Nanobody design against a DUF4242 domain-containing protein from Actinomycetes

Target sequence: MYLAIVTLVPGAATPRQPIDEQVLVDVLWTRVTPTDRIEHISTAVSADVIELGFYVHAENRREADRAARSIGDRACGTVPVLREWRPAPGARDQ

Starting nanobody (numbered sequentially, not by an antibody scheme): QVQLQESGGGLVQPGGSLRLSCAASGTSDGLIAMGWYRQAPGKERELVASIRLRDRTKYAESVEGRFTISRDNVKNTLYLQMNSLKPEDTAMYYCRDLVSLSWGQGTQVTVSS

Backbone model:
Amino acid sequence: MYLAIVTLVPGAATPRQPIDEQVLVDVLWTRVTPTDRIEHISTAVSADVIELGFYVHAENRREADRAARSIGDRACGTVPVLREWRPAPGARDQ
Amino acid sequence: QVQLQESGGGLVQPGGSLRLSCAASGTSDGLIAMGWYRQAPGKERELVASIRLRDRTKYAESVEGRFTISRDNVKNTLYLQMNSLKPEDTAMYYCRDLVSLSWGQGTQVTVSS
């Protein structure tokens, strides 16, 4: 099992509405499919950053990170509470 | 855009019952997390009941045991069954979608002799 983290940052406009973390977790579950193999979801919300933690039953780290990023992309594209947020650019090596 | 329309309010005697409905439209996800709020004259709007994924419910202490929140995801409708109504339950009742943070327009409930 792997913990994969997706970091969200504000988009072009900074959201002002508070985010209820329990509701956020519920919404994230509606973006998960059985093939994602998600065991658990955790969140950490601050003014400038949202961290989404996915516990993934994947074959390896790369597969887990890919699954988590896919869920994050689907959520940001379709979920009203996250519409002003986007996944952070992939800054793996720098 | 989520739109919410409440109905079912009215005048009722103490000890009576009412069932409020909230029809939701414009949601692609259905009713994931919803709440009923109320506002009495001169008071702040307060949470009465909420329902989340897997039917996880929460109630204000003042209504627990008397009110029941429920939903029908086929009809995209949220309900509040209000039993054993008291004069202090008199308020404007509002439906809220907790995902979009949208409010309905409200329905008046008045409990008096």
């Amino acid at each position: 099992m792997y913990l994969a983290i997706v970091t969200l940052v504000p988009g072009a406009a900074t959201p002002r509405q508070p985010i209820d973390e329990q509701v956020l977790v519920d919404v994230l579950w509606t973006r998960v499919t059985p093939t994602d193999r998600i065991e658990h979801i955790s969140t950490a919300v601050s003014a400038d950053v949202i961290e989404l933690g996915f516990y993934v039953h994947a074959e390896n780290r790369r597969e887990a990170d890919r699954a988590a990023r896919s869920i994050g992309d689907r959520a940001c594209g379709t979920v009203p509470v996250l519409r002003e947020w986007r996944p952070a650019p992939g800054a793996r090596d720098q | 855009q989520v739109q919410l329309q409440e109905s079912g309010g009215g005048l009722v005697q103490p000890g009576g019952s009412l069932r409020l409905s909230c029809a939701a439209s414009g949601t692609s996800d259905g009713l994931i997390a919803m709440g009923w709020y109320r506002q009495a004259p001169g008071k702040e709007r307060e949470l009465v009941a909420s329902i989340r994924l897997r039917d996880r419910t929460k109630y204000a202490e003042s209504v627990e045991g008397r009110f029941t929140i429920s939903r029908d995801n086929v009809k995209n409708t949220l309900y509040l069954q209000m039993n054993s109504l008291k004069p202090e339950d008199t308020a404007m009742y509002y439906c809220r979608d907790l995902v979009s943070l949208s409010w309905g327009q409200g329905t008046q409930v008045t409990v008096s002799s």

All structures and binding outcomes here are computed predictions, with no measured affinities behind them.

1. What does p.Ala33Ile do to the starting design, our first baseline? The binder's Ala33, in CDR1, rests against Val23 on a target helix. Predicted binding is weaker. The candidate cannot be placed reliably on the target, so its contacts are unknown, but a branched side chain may be too large for the space that alanine's methyl group fills.

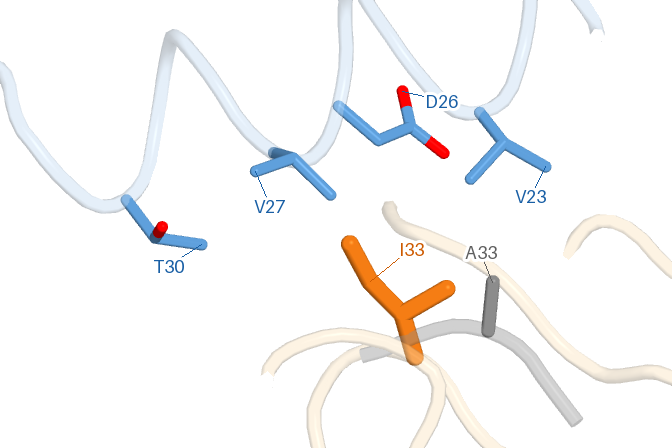
Close-up of p.Ala33Ile (old side chain gray, new one orange) with target Val23, Asp26, Val27 and Thr30 in blue. Each close-up shows one of several predicted models, with close polar atoms joined by dashes; the discussion ignores those that don't recur across predictions.

2. How does p.Ile32Gln + p.Val99Gln fare? The binder's Ile32, in CDR1, lies against target Asp26, Val27 and Thr30, while its Val99, in CDR3, also meets Val27. The candidate ranks worse, and its position on the target is uncertain. Polar amides probably cover Val27 less well than hydrocarbon side chains do, though either mutation could be responsible.

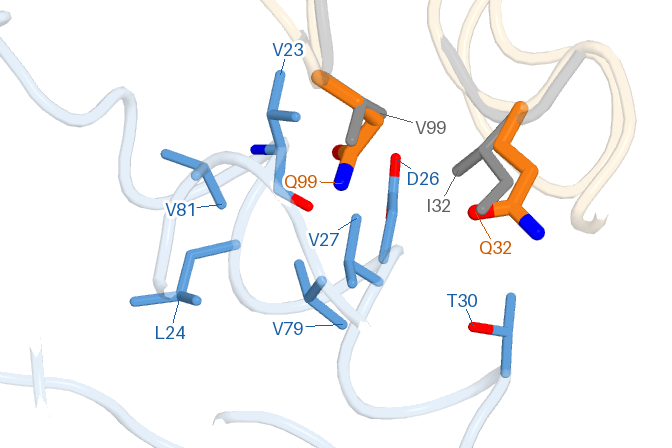
p.Ile32Gln + p.Val99Gln laid onto the baseline's pose, near target Asp26, Val27, Thr30 and Val79.

3. What follows from p.Ile32Gly + p.Ser100Gly? Binder Ile32 covers part of the target helix, and Ser100 in CDR3 only grazes Pro80 in a target loop. The modelled interaction gets weaker. No dependable binding arrangement emerges. Glycine removes side-chain packing and loosens the backbone, and either effect could matter here.

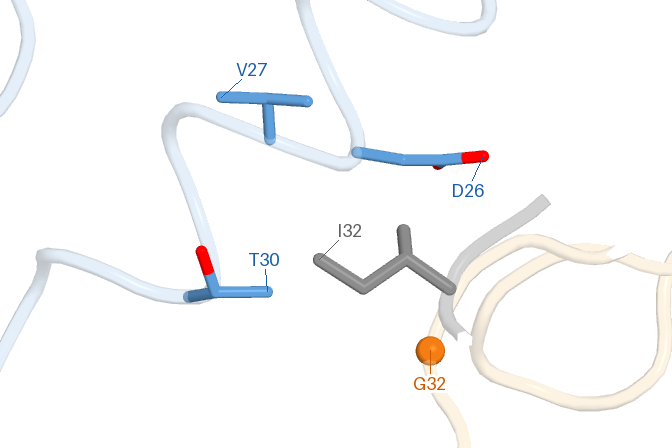
p.Ile32Gly with target Asp26, Val27 and Thr30.

4. What is the effect of p.Asp29Thr? The binder's Asp29, in CDR1, forms a salt bridge with target Arg31. This candidate scores below the baseline, and the model cannot settle on how it sits. Threonine has no charge to pair with arginine, so the missing salt bridge is the likely cause.

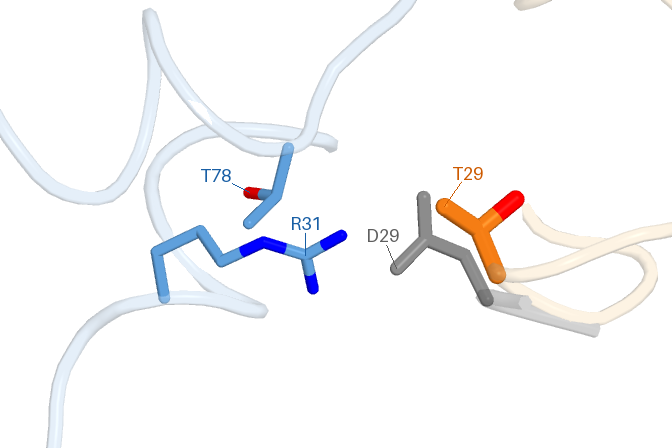
p.Asp29Thr with target Arg31 and Thr78.

5. How does the complex respond to p.Val99Ser? Binder Val99 makes a nonpolar contact with target Val27. The mutation is predicted to destabilize the complex. There is no trustworthy structure to inspect, but serine is both smaller and more polar, which suggests that Val27 needs a hydrophobic partner here.

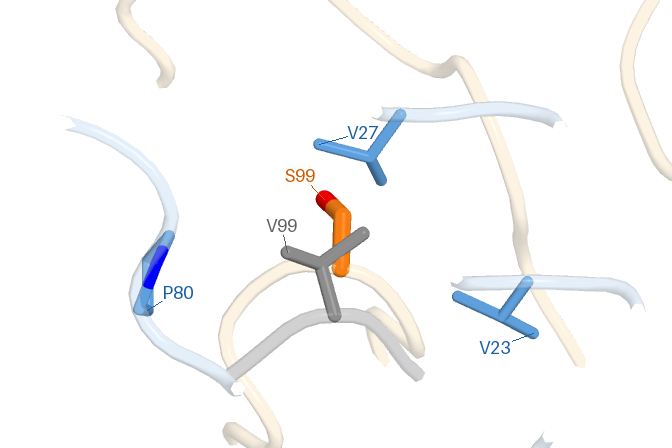
p.Val99Ser with target Val23, Val27 and Pro80.

6. Where does p.Ser28Leu + p.Arg52Ile rank? Binder Ser28, in CDR1, has no consistent partner on the target. Arg52, in CDR2, lies along target Gln22, hydrogen-bonds to its backbone and forms a salt bridge with target Asp26. The candidate ranks worse, with its placement unresolved. Isoleucine's side chain can supply neither polar interaction, a plausible explanation, although Leu28 may contribute.

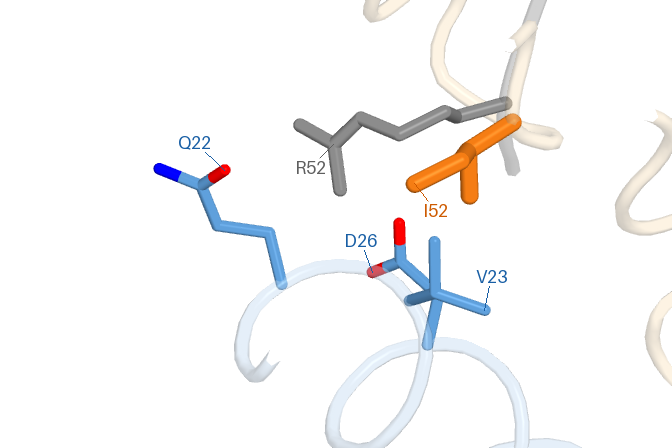
p.Arg52Ile with target Gln22, Val23 and Asp26.

7. What happens with p.Ile32Tyr + p.Leu98Phe + p.Ser100Tyr? Binder Ile32 touches target Asp26, Val27 and Thr30, Leu98 in CDR3 touches target Val23, and Ser100 brushes target Pro80. Predicted binding is weaker, and no reliable pose results. The new rings may crowd the interface, but this candidate cannot show which of them is at fault.

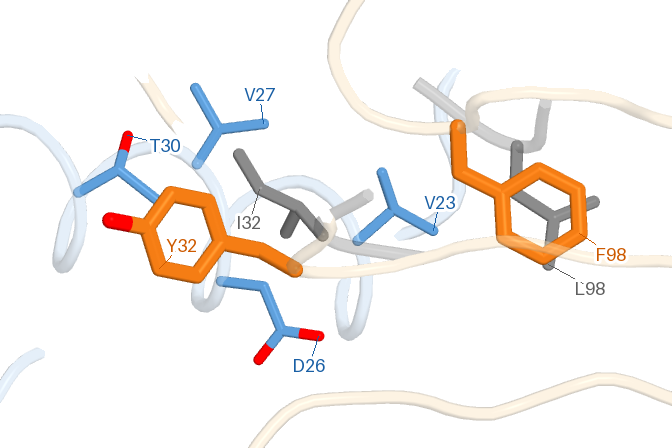
p.Ile32Tyr + p.Leu98Phe with target Val23, Asp26, Val27 and Thr30.

8. What happens with p.Arg52His + p.Arg56Trp + p.Ser100Tyr? Binder Arg52 engages target Gln22 and Asp26, Arg56 in CDR2 has no lasting contact, and Ser100 brushes target Pro80. The modelled interaction gets stronger, and all three mutations enter the baseline. His52 lies against Gln22 and Asp26, with a hydrogen bond to Asp26 replacing the salt bridge. Trp56 finds no regular partner, while Tyr100 rests on target Val79 and Pro80. Binder Val99 now reaches Val79 and forms a backbone-to-backbone hydrogen bond with target Val81, and binder Leu101 moves from target Gln17 to Val81. Binder Ile32 and Ala33 lose touch with target Val27 and Val23, respectively. CDR3's closer fit to the target loop may explain the gain, but no single mutation can claim it.

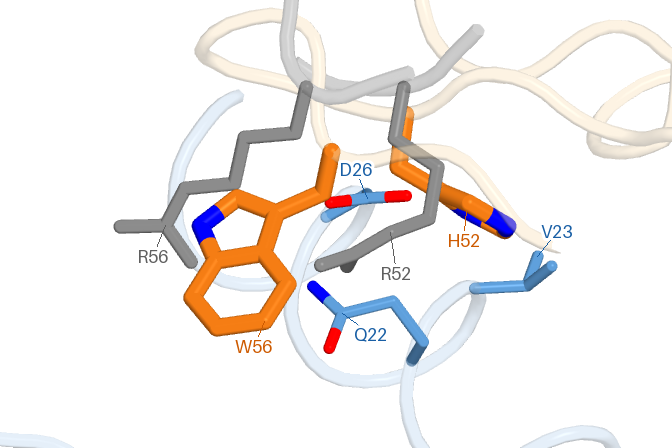
p.Arg52His + p.Arg56Trp with target Gln22, Val23 and Asp26.

9. How does p.Asp29Glu + p.Ile32Val compare? Binder Asp29 pairs with target Arg31, and Ile32 now touches target Asp26 and Thr30. Predicted binding is about the same, so the baseline stays. Glu29 keeps the salt bridge and Val32 keeps the same neighbors. Binder Ala33 picks up Asp26, while Val99 loses its backbone bond to target Val81. Preserving charge at 29 and branched, nonpolar character at 32 appears to be enough.

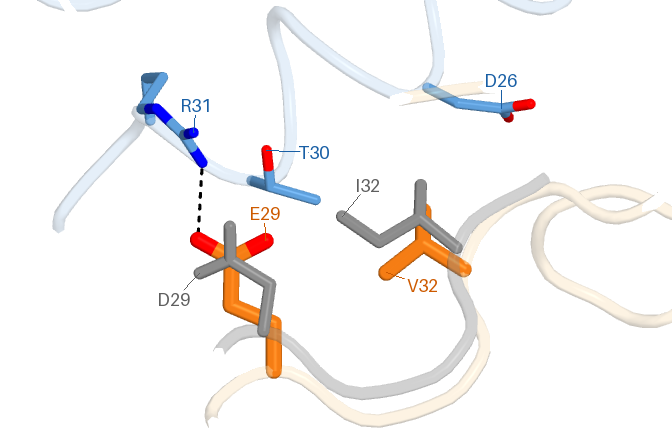
p.Asp29Glu + p.Ile32Val with target Asp26, Thr30 and Arg31.

10. What comes of p.Leu53Phe + p.Val99Ala + p.Tyr100Ser? Binder Leu53, in CDR2, touches target Asp26 and hydrogen-bonds to it through its own backbone. Val99 meets target Val27, Val79 and the Val81 backbone, and Tyr100 covers target Val79 and Pro80. The candidate scores below the baseline. Phe53 keeps the Asp26 contacts and adds target Trp29, and binder Ala33 gains Asp26. However, Ala99 and Ser100 only skim the target, and the Val81 bond is gone. The thinner CDR3 packing probably outweighs the additions.

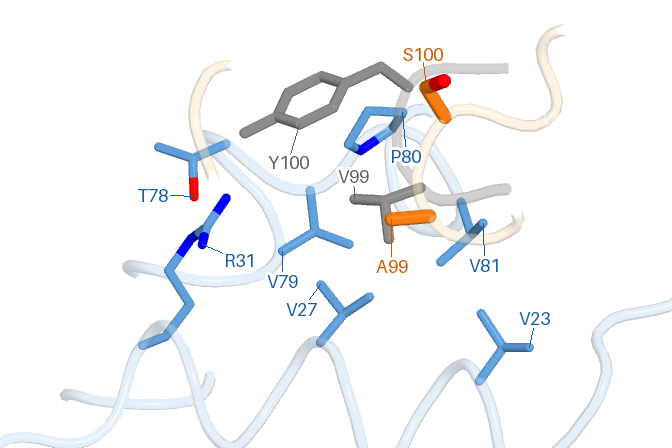
p.Val99Ala + p.Tyr100Ser with target Val27, Val79, Pro80 and Val81.

11. What does p.Leu53Lys + p.Leu98Val do? Binder Leu53 sits against target Asp26 and bonds to it through the backbone, and Leu98 sits against target Val23. Predicted binding is much weaker, and the model finds no convincing placement. Lysine might seem a natural partner for aspartate, but it could be a poor substitute for leucine's nonpolar packing. This pair alone does not separate the two mutations.

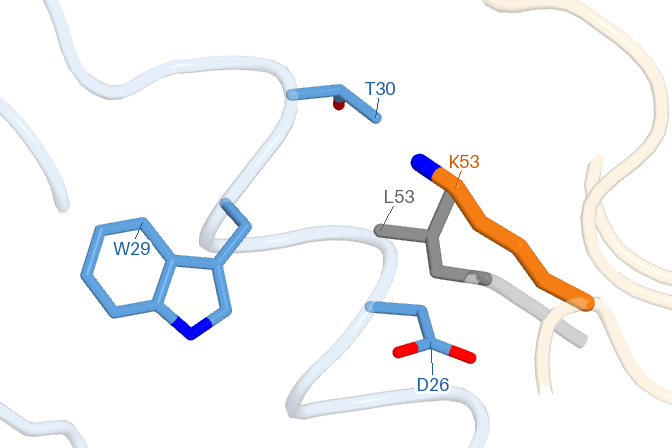
p.Leu53Lys with target Asp26, Trp29 and Thr30.

12. How does p.Val99Tyr fare? Binder Val99 lies between Val27 on the target helix and Val79 on the target loop, with its backbone bonded to Val81. The candidate ranks far worse. Its binding geometry is uncertain, but a long, rigid ring with a polar tip is probably more than this space can hold.

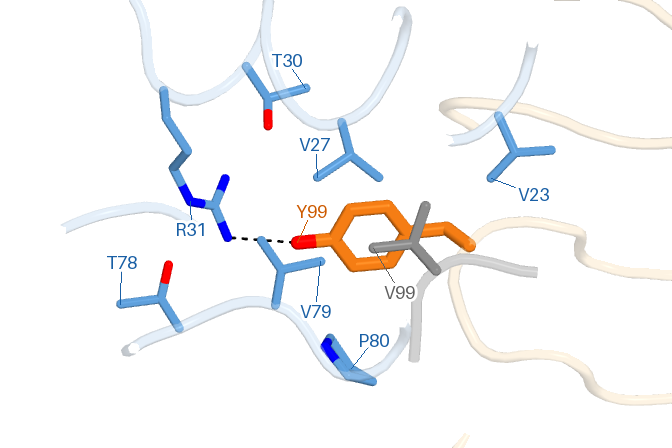
p.Val99Tyr with target Val23, Val27, Val79 and Pro80.

13. How does p.Lys58Leu + p.Val99Leu fare? Binder Lys58, in CDR2, forms a salt bridge with target Asp20, and Val99 contacts target Val27, Val79 and Val81. The pair is predicted to stabilize the complex and joins the baseline. Leu58 has no regular target partner, while Leu99 keeps all of valine's contacts. Binder Ala33 gains target Asp26 as Ile32 loses it, and Trp56 now touches target Gln22. Leucine may fill the space at 99 better without tyrosine's bulk, though the credit belongs to the pair. The Asp20 salt bridge seems dispensable.

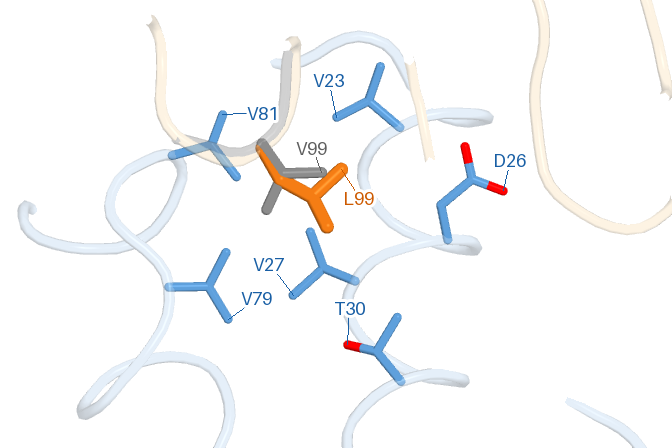
p.Val99Leu with target Val23, Val27, Val79 and Val81.

14. What is the effect of p.Leu98Val on its own? Binder Leu98 leans on target Val23. The candidate scores about level with the baseline and is not carried forward. Val98 still reaches Val23, binder Ile32 regains target Asp26, and Leu99 loses target Val79. Since valine is tolerated here, Lys53 becomes the likelier culprit in candidate 11, although the baseline has changed since then.

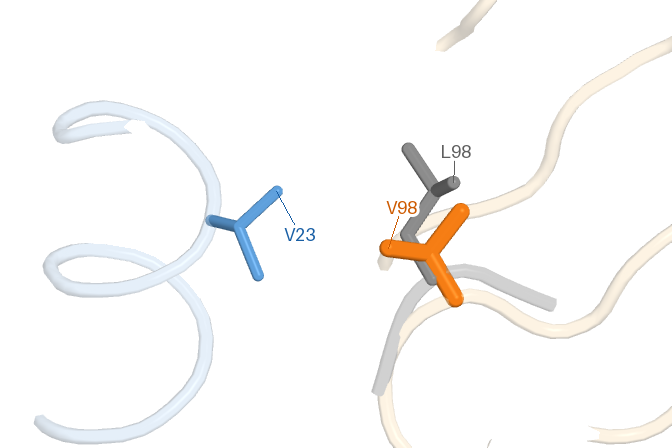
p.Leu98Val with target Val23.

15. And what about p.Leu98Ile? The residue replaced is again the binder leucine against target Val23. Predicted binding is stronger, and Ile98 becomes part of the baseline. It touches the same Val23, while binder Leu99 loses target Val79, so the contacts do not explain the gain. Perhaps valine's branching combined with leucine's size gives a better fit.

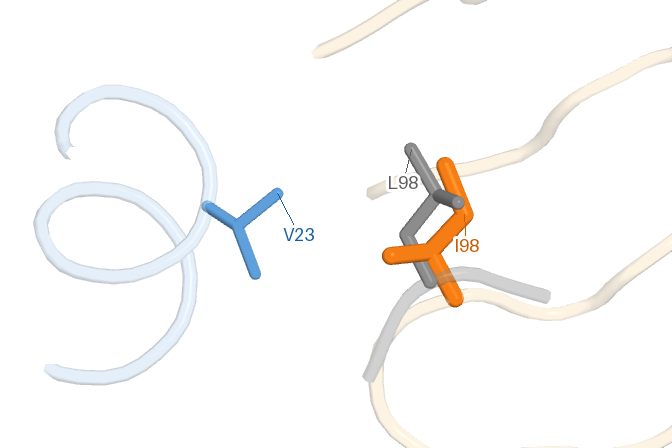
p.Leu98Ile with target Val23.

16. Where does p.Tyr100Ser rank by itself? In the present baseline, binder Tyr100 rests on target Pro80 and hydrogen-bonds to target Arg31. It ranks worse. Ser100 makes only glancing contact with Pro80 and none with Arg31. This isolates a contribution from tyrosine, likely because its ring covers the proline while its hydroxyl can reach the arginine.

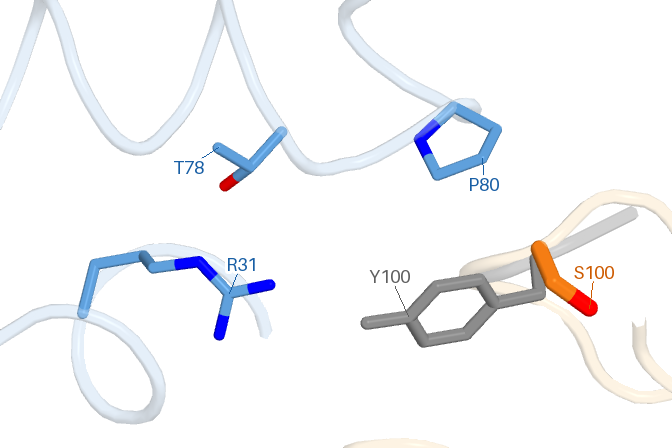
p.Tyr100Ser with target Arg31, Thr78 and Pro80.

17. What follows from p.Asp29Lys + p.Leu53Gly + p.Tyr100Phe? Binder Asp29 and Tyr100 both bond to target Arg31, and Tyr100 also covers target Pro80. Leu53 bonds to target Asp26 and now lies against both it and Trp29. The modelled interaction gets much weaker, with no credible pose. Lys29 may repel Arg31, Phe100 lacks the hydroxyl, and Gly53 has no side chain to pack, but their shares of the loss are unknown.

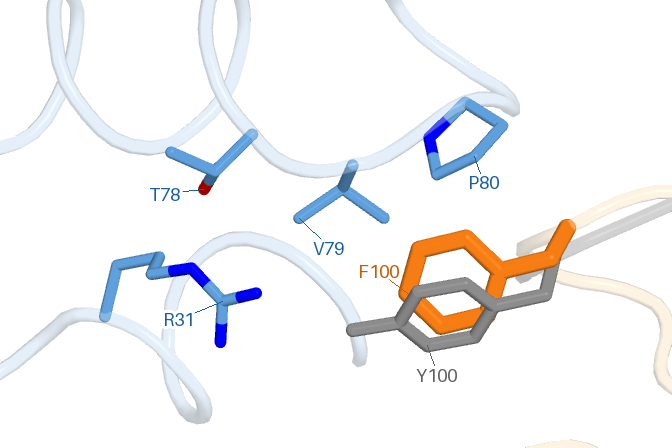
p.Tyr100Phe laid onto the baseline's pose, near target Arg31, Thr78, Val79 and Pro80.

18. How does p.Ser28Ile + p.Ile98Arg compare? Binder Ser28 has no lasting contact, and Ile98 sits against target Val23. The candidate scores far below the baseline. Ile28 also stays clear of the target, while Arg98 keeps the Val23 contact and adds a salt bridge with target Asp20. Contacts alone do not account for the drop. Placing a charge beside nonpolar Val23 may cost more than the bridge returns, or Ile28 may disturb CDR1.

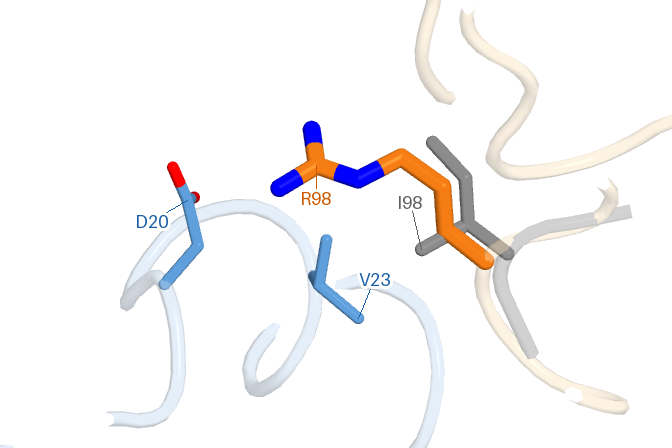
p.Ile98Arg with target Asp20 and Val23.

The best design overall is candidate 15, which carries p.Arg52His + p.Arg56Trp + p.Lys58Leu + p.Leu98Ile + p.Val99Leu + p.Ser100Tyr. It ranks far better than the starting nanobody, and its predicted interface is of moderate confidence.

Final sequence: QVQLQESGGGLVQPGGSLRLSCAASGTSDGLIAMGWYRQAPGKERELVASIHLRDWTLYAESVEGRFTISRDNVKNTLYLQMNSLKPEDTAMYYCRDILYLSWGQGTQVTVSS

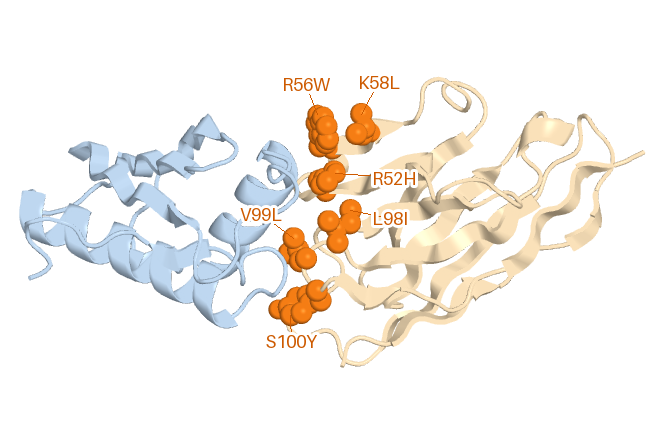
The whole final complex, with the target pale blue, the binder pale orange and the side chains that differ from the start as orange spheres.

What does this target want from a binder? In CDR3, the predictions favor medium-sized aliphatic side chains against the target helix: isoleucine at 98 for Val23, and leucine at 99 for Val27, with the backbone of 99 bonded to target Val81. They favor tyrosine at 100 to span target Pro80 and Arg31, and the binder's Leu101 adds nonpolar cover for Pro80 and Val81.

In CDR1, the predictions favor an acidic residue at 29 opposite target Arg31, isoleucine or valine at 32 against Thr30, and a small residue at 33. In CDR2, the preferred design uses His52 and the backbone of Leu53 to hydrogen-bond with target Asp26, with Leu53 also touching target Trp29 and Trp56 touching target Gln22. His52, Trp56, Leu58 and Leu99 were never introduced alone, so their individual value is less certain.

The predictions argue against removing the negative charge at binder position 29, putting isoleucine at 33, using small, polar or aromatic residues at 99, and shrinking 100 to serine. Less directly, they discourage lysine or glycine at 53 and arginine at 98. A salt bridge to target Asp20 does not appear worth trading for nonpolar fit.